# Mutating a minibinder against a NUMOD4 domain protein

Target, a NUMOD4 domain-containing protein from Bacillaceae (possibly one domain of it): METLNTGNEMKEFWKVNEEWKDIRGYNGVYQVSNFGNVRSWFSGGRWKVLKQSKRDGFLYVTLSNNGWSKVFPVHRLVAEAFLPNEDETKNLIFHINGDRTNNCMLNLEWGKWHQGYQRFVELKSIIEKFTGYVNKDSQ

Starting minibinder, 78 residues: PSLKELAKSLRELADYLLEHMEDDGDYYAQAVNALADLLENPPPGQTADEIIDAHIDLMKSEGVDDYVIDKVREILNQ

Predicted starting complex, target first:
Amino acid sequence: METLNTGNEMKEFWKVNEEWKDIRGYNGVYQVSNFGNVRSWFSGGRWKVLKQSKRDGFLYVTLSNNGWSKVFPVHRLVAEAFLPNEDETKNLIFHINGDRTNNCMLNLEWGKWHQGYQRFVELKSIIEKFTGYVNKDSQ
Amino acid sequence: PSLKELAKSLRELADYLLEHMEDDGDYYAQAVNALADLLENPPPGQTADEIIDAHIDLMKSEGVDDYVIDKVREILNQ
Repeated sequence: METLNTGNEMKEFWKVNEEWKDIRGYNGVYQVSNFGNVRSWFSGGRWKVLKQSKRDGFLYVTLSNNGWSKVFPVHRLVAEAFLPNEDETKNLIFHINGDRTNNCMLNLEWGKWHQGYQRFVELKSIIEKFTGYVNKDSQ
Repeated sequence: PSLKELAKSLRELADYLLEHMEDDGDYYAQAVNALADLLENPPPGQTADEIIDAHIDLMKSEGVDDYVIDKVREILNQ
């Protein structure tokens, strides 16, 4: 039996080149990568990777257009750029391994709000059953 | 108001969002319509209040604008 037996070879073999795509609506000033990085075209002809803020476990960036700023979930930018979506009813992005900070395209999938609701309710029920004493004590 | 009447009002809000919120209007409309769908066809063993609360919490966690959430609450009298 073999066969996958060195971590260095697996790292080298599965290394994926970082690819960048324009974020729609920003005239090539901002790009998102398949690794979940976001960069801006900096004055002076350089790309600068933006810092991301964390809120409710998700990562966000703020992008500016003509003096207006808008906050975007990074997972949405990645999914819209790199994941094909032929089903218009799929408008939610799931983190496959549950790590909301892992926005690599391989960890993202399009889903429906009904699927998101079901997963949310199921997870909440598991958490409450595991930690159910907290709700009981709040009364 | 019946669950069908609330769902109808939510769908009217979704249409308004699609028409008037140039950025993300489609995303918000789909979120609101998904709640309407749930109220029209509730999962077994769940009350309308449970569905509403859970879905609003989901919308917040997915970054839906507070304006949209406030409008949904307004329709649902919450």

The site spans a target helix bearing Trp113, His114, Gly116, Tyr117, Phe120, Val121 and Lys124, along with Asn91 on a strand and Arg100 in a loop. Every structure and binding outcome here comes from computation, not experiment.

Each variant is built on, and compared with, the best design so far: the incumbent. The first incumbent has no reliable modelled pose. Below, residues belong to the binder unless marked as the target's.

## Variant 1

Is His55Tyr + Asp57Glu going to bind the target worse?

Prediction: No, better. A defined pose emerges, with both residues on binder helix 3. Tyr55 lies against target Tyr117, while Glu57 rests on target Phe120 and forms a salt bridge with target Lys124. A larger ring and a longer acid may each reach the target more easily. Both mutations are kept.

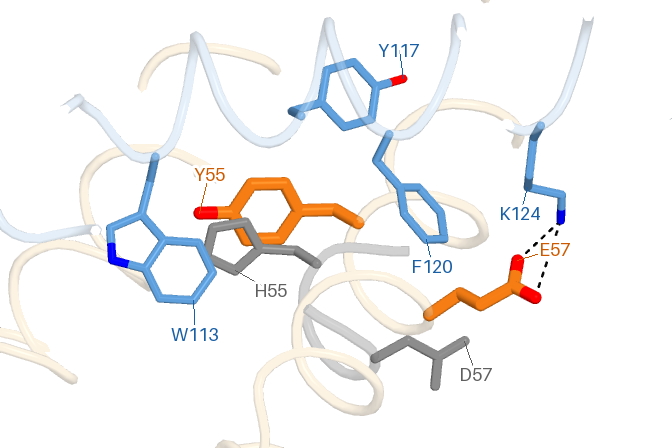
His55Tyr + Asp57Glu near target Tyr117, Phe120 and Lys124, with old side chains gray, new ones orange and target residues blue. Each close-up shows one of several predicted models, with close polar atoms joined by dashes; the text follows the consensus of the predictions, so the two can differ.

## Variant 2

Is Tyr55Phe worth pursuing for binding?

Prediction: Yes, it binds better. Without its hydroxyl, the ring still meets target Tyr117 and now also touches target Trp113, to which Tyr27 gains a backbone hydrogen bond. The ring may settle closer in this setting. Phe55 is carried forward.

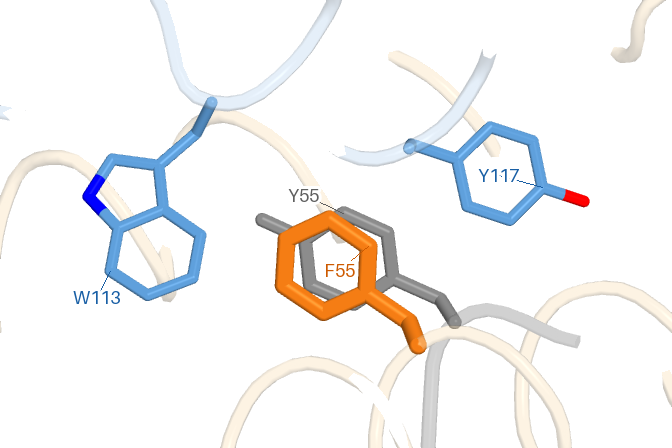
Tyr55Phe beside target Trp113 and Tyr117.

## Variant 3

Does Leu58Phe + Ser61Asp bind more tightly or more loosely than the incumbent?

Prediction: Far more loosely, with no dependable pose. In the incumbent, Leu58 on helix 3 nestles against target Trp113, Gly116, Tyr117 and Phe120, while Ser61 only grazes the target. Bulk and charge arrive together, and the old contacts do not explain the loss.

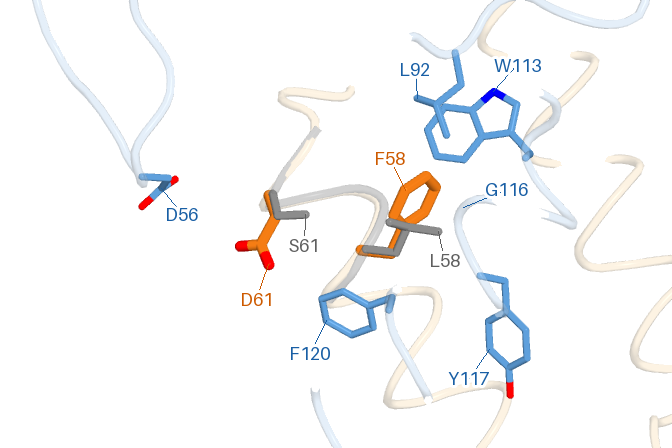
Leu58Phe + Ser61Asp overlaid on the earlier pose, near target Trp113, Tyr117 and Phe120.

## Variant 4

Will Ala31Tyr + Phe55Leu weaken binding?

Prediction: Yes, greatly, and the pose becomes uncertain. Ala31 on helix 2 and Phe55 both touch target Trp113 in the incumbent. Tyrosine may crowd that ring, or leucine may cover it and target Tyr117 less well.

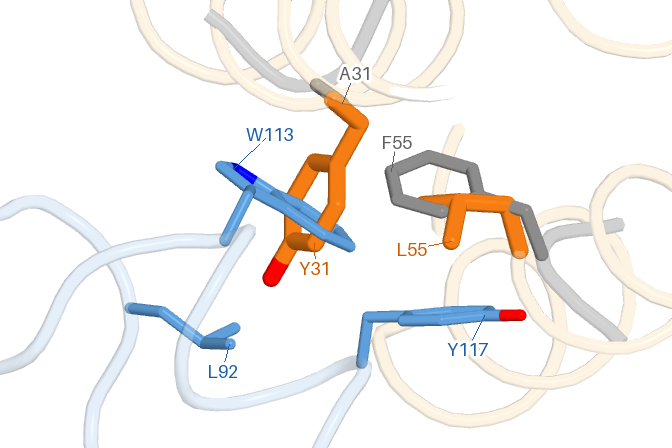
Ala31Tyr + Phe55Leu overlaid on the earlier pose, near target Trp113 and Tyr117.

## Variant 5

Is Asp37Asn worth pursuing for binding?

Prediction: No, it binds far worse and lacks a settled pose. Asp37 on helix 2 rests against target His114 and hydrogen bonds to it. Asparagine is similar in size but neutral, which suggests that the carboxylate matters here.

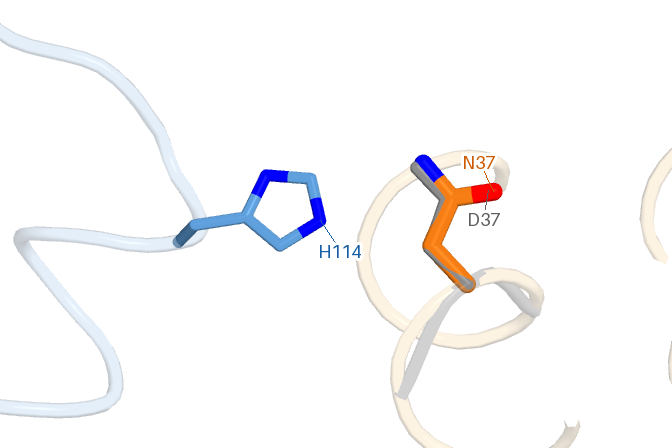
Asp37Asn overlaid on the earlier pose, beside target His114.

## Variant 6

Does Phe55Leu + Ser61Asn tighten or loosen binding?

Prediction: It loosens it greatly, leaving no reliable pose. Ser61 has little contact to lose, whereas Phe55 covers target Trp113 and Tyr117. Suspicion falls again on removing that ring, though Leu55 is not tested alone.

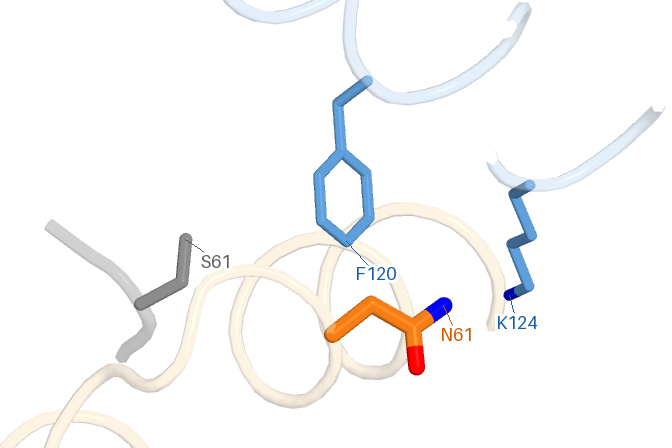
Ser61Asn overlaid on the earlier pose, near target Phe120 and Lys124.

## Variant 7

Is Tyr27Asn + Leu38Val going to bind worse?

Prediction: Yes, worse. Both helix 2 side chains shrink. Asn27 still touches target Asn91 and hydrogen bonds to target Trp113, but loses tyrosine's packing against target Arg76 and Trp113. Val38 keeps target Tyr117 but lets go of target His114. The Glu57 salt bridge and Phe55's contact with target Trp113 also vanish, suggesting a looser fit overall.

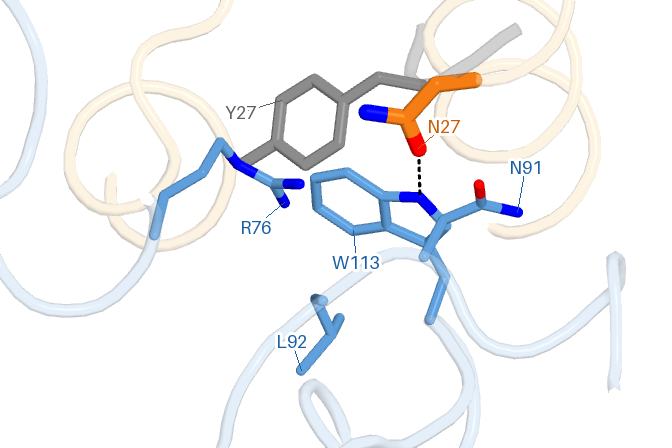
Tyr27Asn among target Arg76, Asn91 and Trp113.

## Variant 8

Is Asp24Val + Leu38Phe worth pursuing?

Prediction: No, binding is far worse and the placement unclear. Valine cannot replace the salt bridge from loop residue Asp24 to target Lys70. Phenylalanine may also fit poorly where Leu38 meets target His114 and Tyr117.

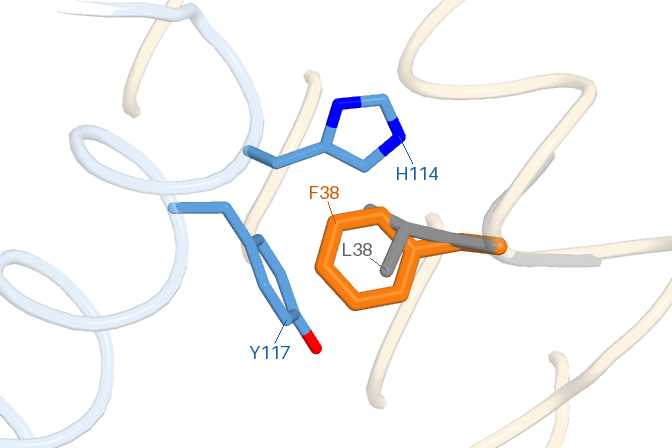
Leu38Phe overlaid on the earlier pose, beside target His114 and Tyr117.

## Variant 9

Does Phe55Tyr + Leu58Phe bind more tightly or more loosely?

Prediction: Far more tightly, and both mutations are kept. Phe58 meets the same target residues as leucine (Trp113, Gly116, Tyr117 and Phe120), probably filling the space beside the glycine more fully. Ser61 gains a backbone hydrogen bond, and Glu62 a salt bridge, to target Arg100. Tyr55 and Met59 leave target Trp113, and Gln30 loses a hydrogen bond to target Asn91.

This design differs from Variant 1 only by Leu58Phe, so Phe58 helps when Tyr55 is present. Set against Variant 3, its value appears to depend on its neighbours.

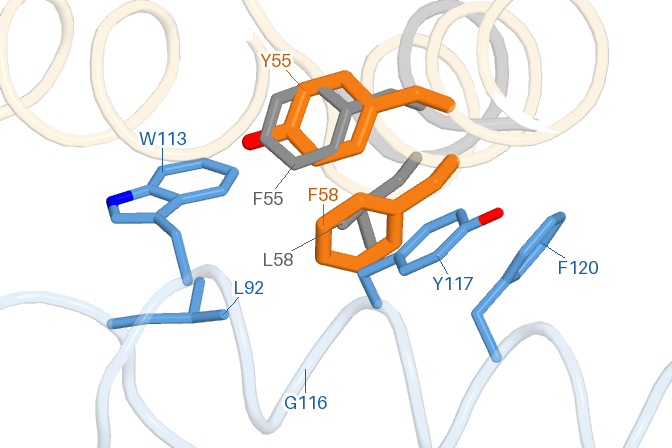
Phe55Tyr + Leu58Phe near target Trp113, Gly116, Tyr117 and Phe120.

## Variant 10

Will Ala31Met + Ala54Ile bind the target worse?

Prediction: Yes, far worse, without a trustworthy pose. Ala31 sits against target Trp113, and Ala54, on helix 3, against target Tyr117. Either larger hydrophobic side chain could hold the helices away from these rings.

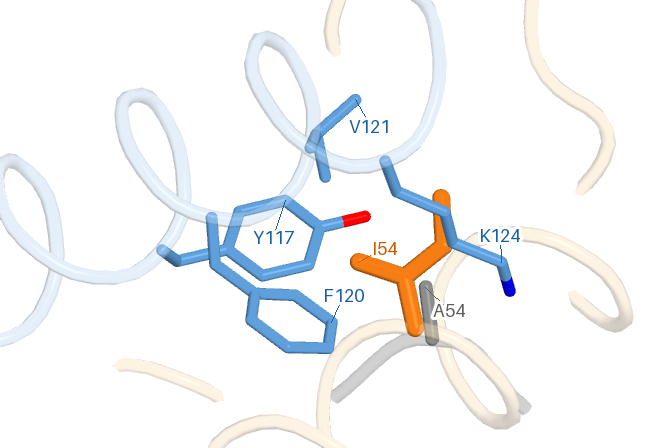
Ala54Ile overlaid on the earlier pose, near target Tyr117, Val121 and Lys124.

## Variant 11

Is Gln30Val + Phe58Asn worth pursuing for binding?

Prediction: No, it binds far worse, and no clear pose remains. Gln30 on helix 2 touches target Thr89 and Asn91 and hydrogen bonds to the backbone of target Glu88, which valine's side chain cannot do. Asn58 also puts a small polar group into an aromatic patch. Either could be costly.

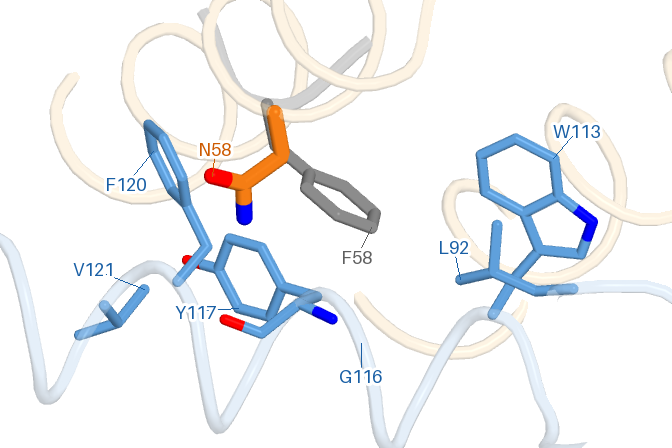
Phe58Asn overlaid on the earlier pose, among target Trp113, Tyr117 and Phe120.

## Variant 12

Is binding tighter or looser with Ala54Arg?

Prediction: Far looser, with the pose unresolved. Arginine replaces a methyl group lying against target Tyr117. Its length may be hard to accommodate, and its positive charge may repel nearby target Lys124.

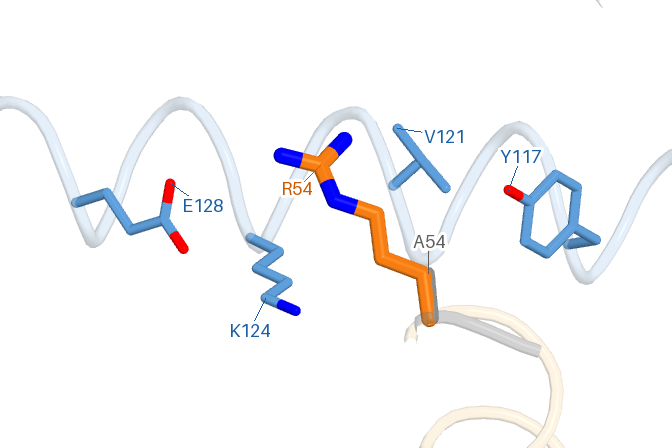
Ala54Arg overlaid on the earlier pose, near target Tyr117, Lys124 and Glu128.

## Variant 13

Is Ala54Asn + Ser61Asp going to bind worse?

Prediction: No, better. Asn54 keeps target Tyr117, adds target Val121 and hydrogen bonds to target Lys124. Asp61 retains the backbone hydrogen bond to target Arg100, takes over the salt bridge from Glu62 and leans on target Phe120. Gln46 also packs against target Tyr117. Both polar groups find partners, so the credit cannot be divided. Both mutations stay.

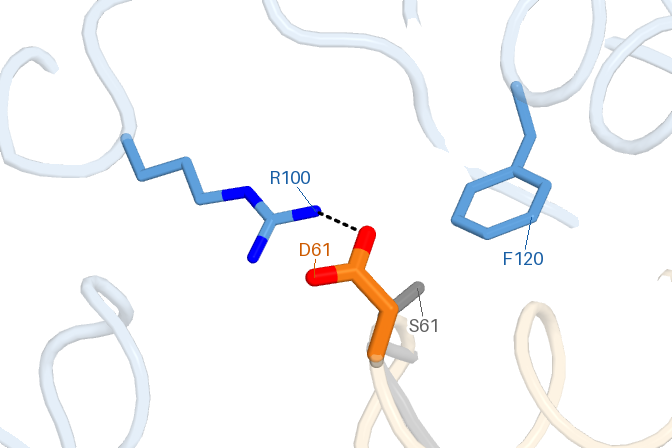
Ser61Asp beside target Arg100 and Phe120.

## Variant 14

Does Asn54Asp + Phe58Ala merit pursuing?

Prediction: No, binding is far worse and the pose is in doubt. Asp54 could in principle pair with target Lys124, as asparagine does. Ala58 strips away a ring that touches four target residues, the likelier cause, although neither mutation is isolated.

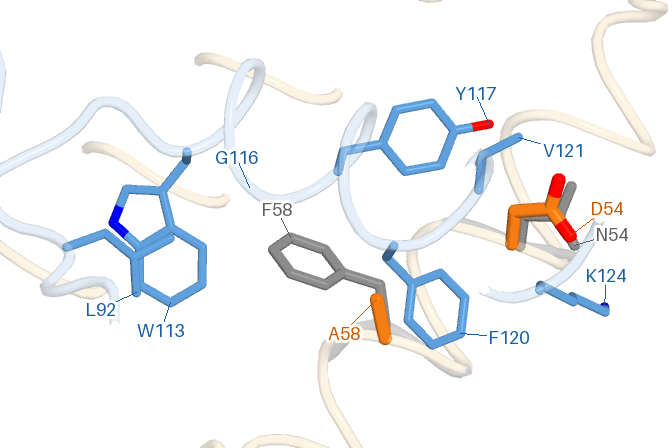
Asn54Asp + Phe58Ala overlaid on the earlier pose, near target Trp113, Tyr117 and Lys124.

## Variant 15

Does Pro43Gln + Ile51Thr bind more tightly or more loosely?

Prediction: Far more loosely, with no firm pose. Loop residue Pro43 makes no lasting target contact, and Ile51 on helix 3 only brushes target Tyr117. The contacts do not explain this result; the binder's own fold may be disturbed.

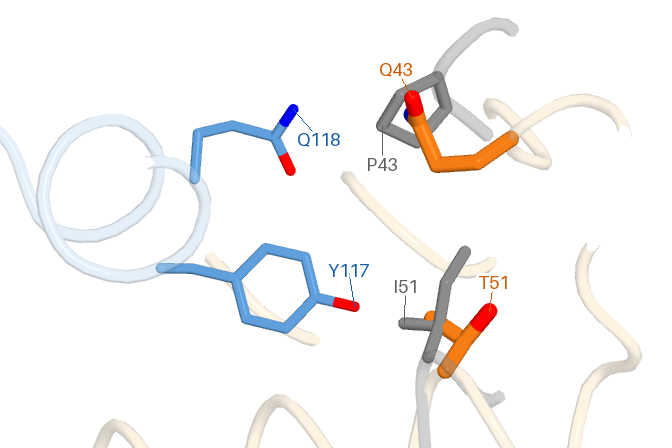
Pro43Gln + Ile51Thr overlaid on the earlier pose, near target Tyr117 and Gln118.

## Variant 16

Will Ala31Trp + Glu50Gln weaken binding?

Prediction: Yes, greatly, and the binder adopts a different pose. Trp31 meets target Ile126 instead of target Trp113, while position 50 on helix 3 loses its faint contact with target Tyr117. As in Variants 4 and 10, bulk at 31 may not fit, though a second mutation accompanies it each time.

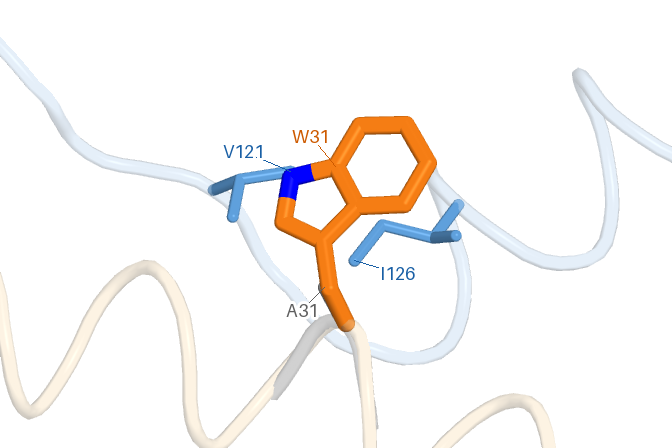
Ala31Trp near target Val121 and Ile126, with the old binder overlaid on the new pose.

## Variant 17

Is Asp61Glu worth pursuing for binding?

Prediction: No, it binds worse. Glu61 preserves the salt bridge to target Arg100 and the contact with target Phe120, but loses the backbone hydrogen bond to that arginine. Asp23 also parts from target Lys70, and Asn54 from target Val121. The extra methylene seems to shift the fit.

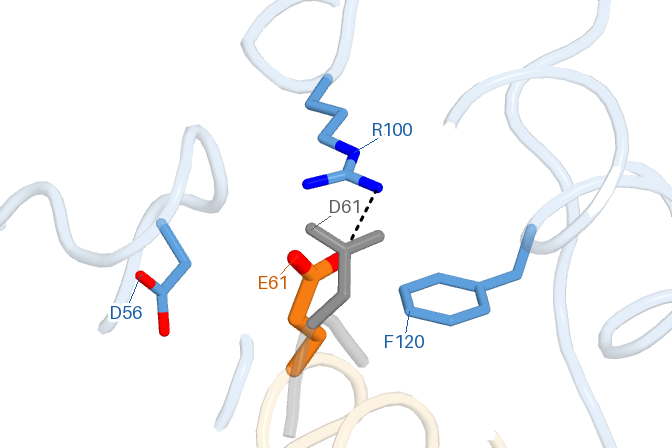
Asp61Glu near target Asp56, Arg100 and Phe120.

## Variant 18

Does Tyr55His + Glu57Gln tighten or loosen binding?

Prediction: It loosens it greatly. His55 still touches target Tyr117 and Gln57 still touches target Phe120, but the neutral amide cannot form the salt bridge to target Lys124. Asp61 loses its hold on target Arg100 and Phe120. New contacts, Asn54 with target Phe120 and Phe58 with target Leu92, apparently do not compensate.

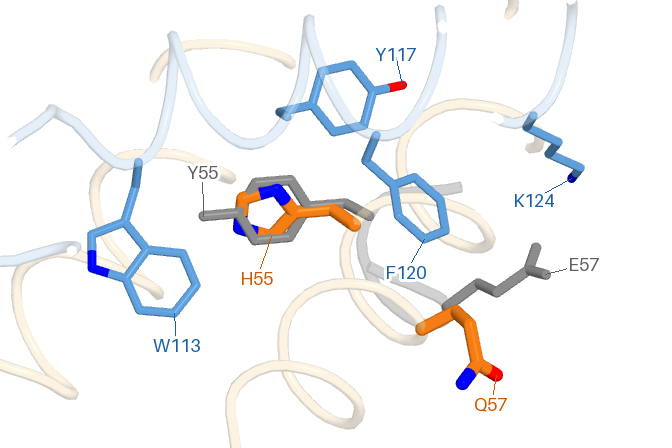
Tyr55His + Glu57Gln near target Tyr117, Phe120 and Lys124.

## Variant 19

Is Leu38Tyr + Asp61Glu going to bind worse?

Prediction: Yes, far worse, with no convincing pose. Glu61 alone costs less in Variant 17, so Tyr38 probably adds to the damage. A ring may be too bulky where leucine fits against target His114 and Tyr117.

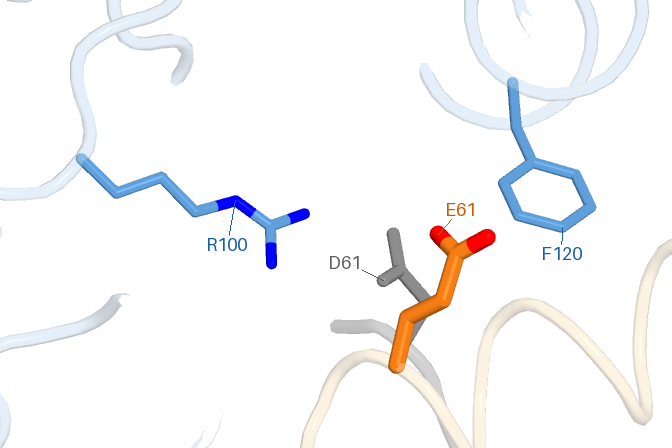
Asp61Glu overlaid on the earlier pose, beside target Arg100 and Phe120.

## The final design

Variant 13 is the best overall, carrying Ala54Asn + His55Tyr + Asp57Glu + Leu58Phe + Ser61Asp. It is predicted to bind far better than the start, with a confidently modelled interface.

Final sequence: PSLKELAKSLRELADYLLEHMEDDGDYYAQAVNALADLLENPPPGQTADEIIDNYIEFMKDEGVDDYVIDKVREILNQ

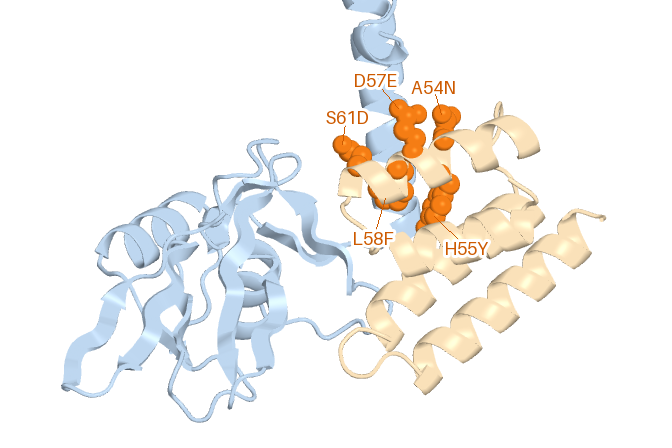
The final complex, with the target pale blue, the binder pale orange and side chains that differ from the start as orange spheres.

## What this target wants

The predictions favor nonpolar cover for target Trp113, Tyr117 and Phe120. Phe58 is central, with Tyr55 beside it. Helix 2 contributes a ring at 27, small alanines at 31 and 34, and a medium-sized leucine at 38.

Around that core, they favor acids facing the target's positive charges: Asp23 and Asp24 at target Lys70, Glu57 at target Lys124, and the short Asp61 at target Arg100. Neutral amides add hydrogen bonds, Asn54 to target Lys124 and Gln30 to the backbone of target Glu88. Asp37 is worth keeping, although its contact with target His114 is absent from the final model.

Single mutations argue against arginine at 54, asparagine at 37 and glutamate at 61. Paired mutations caution, less firmly, against bulk at 31, rings at 38, leucine or histidine at 55, small residues at 58, and changing Pro43 and Ile51 together. Context matters too: Phe58 + Asp61 is predicted to bind poorly alongside Ala54 and Phe55, yet belongs to the best design alongside Asn54 and Tyr55.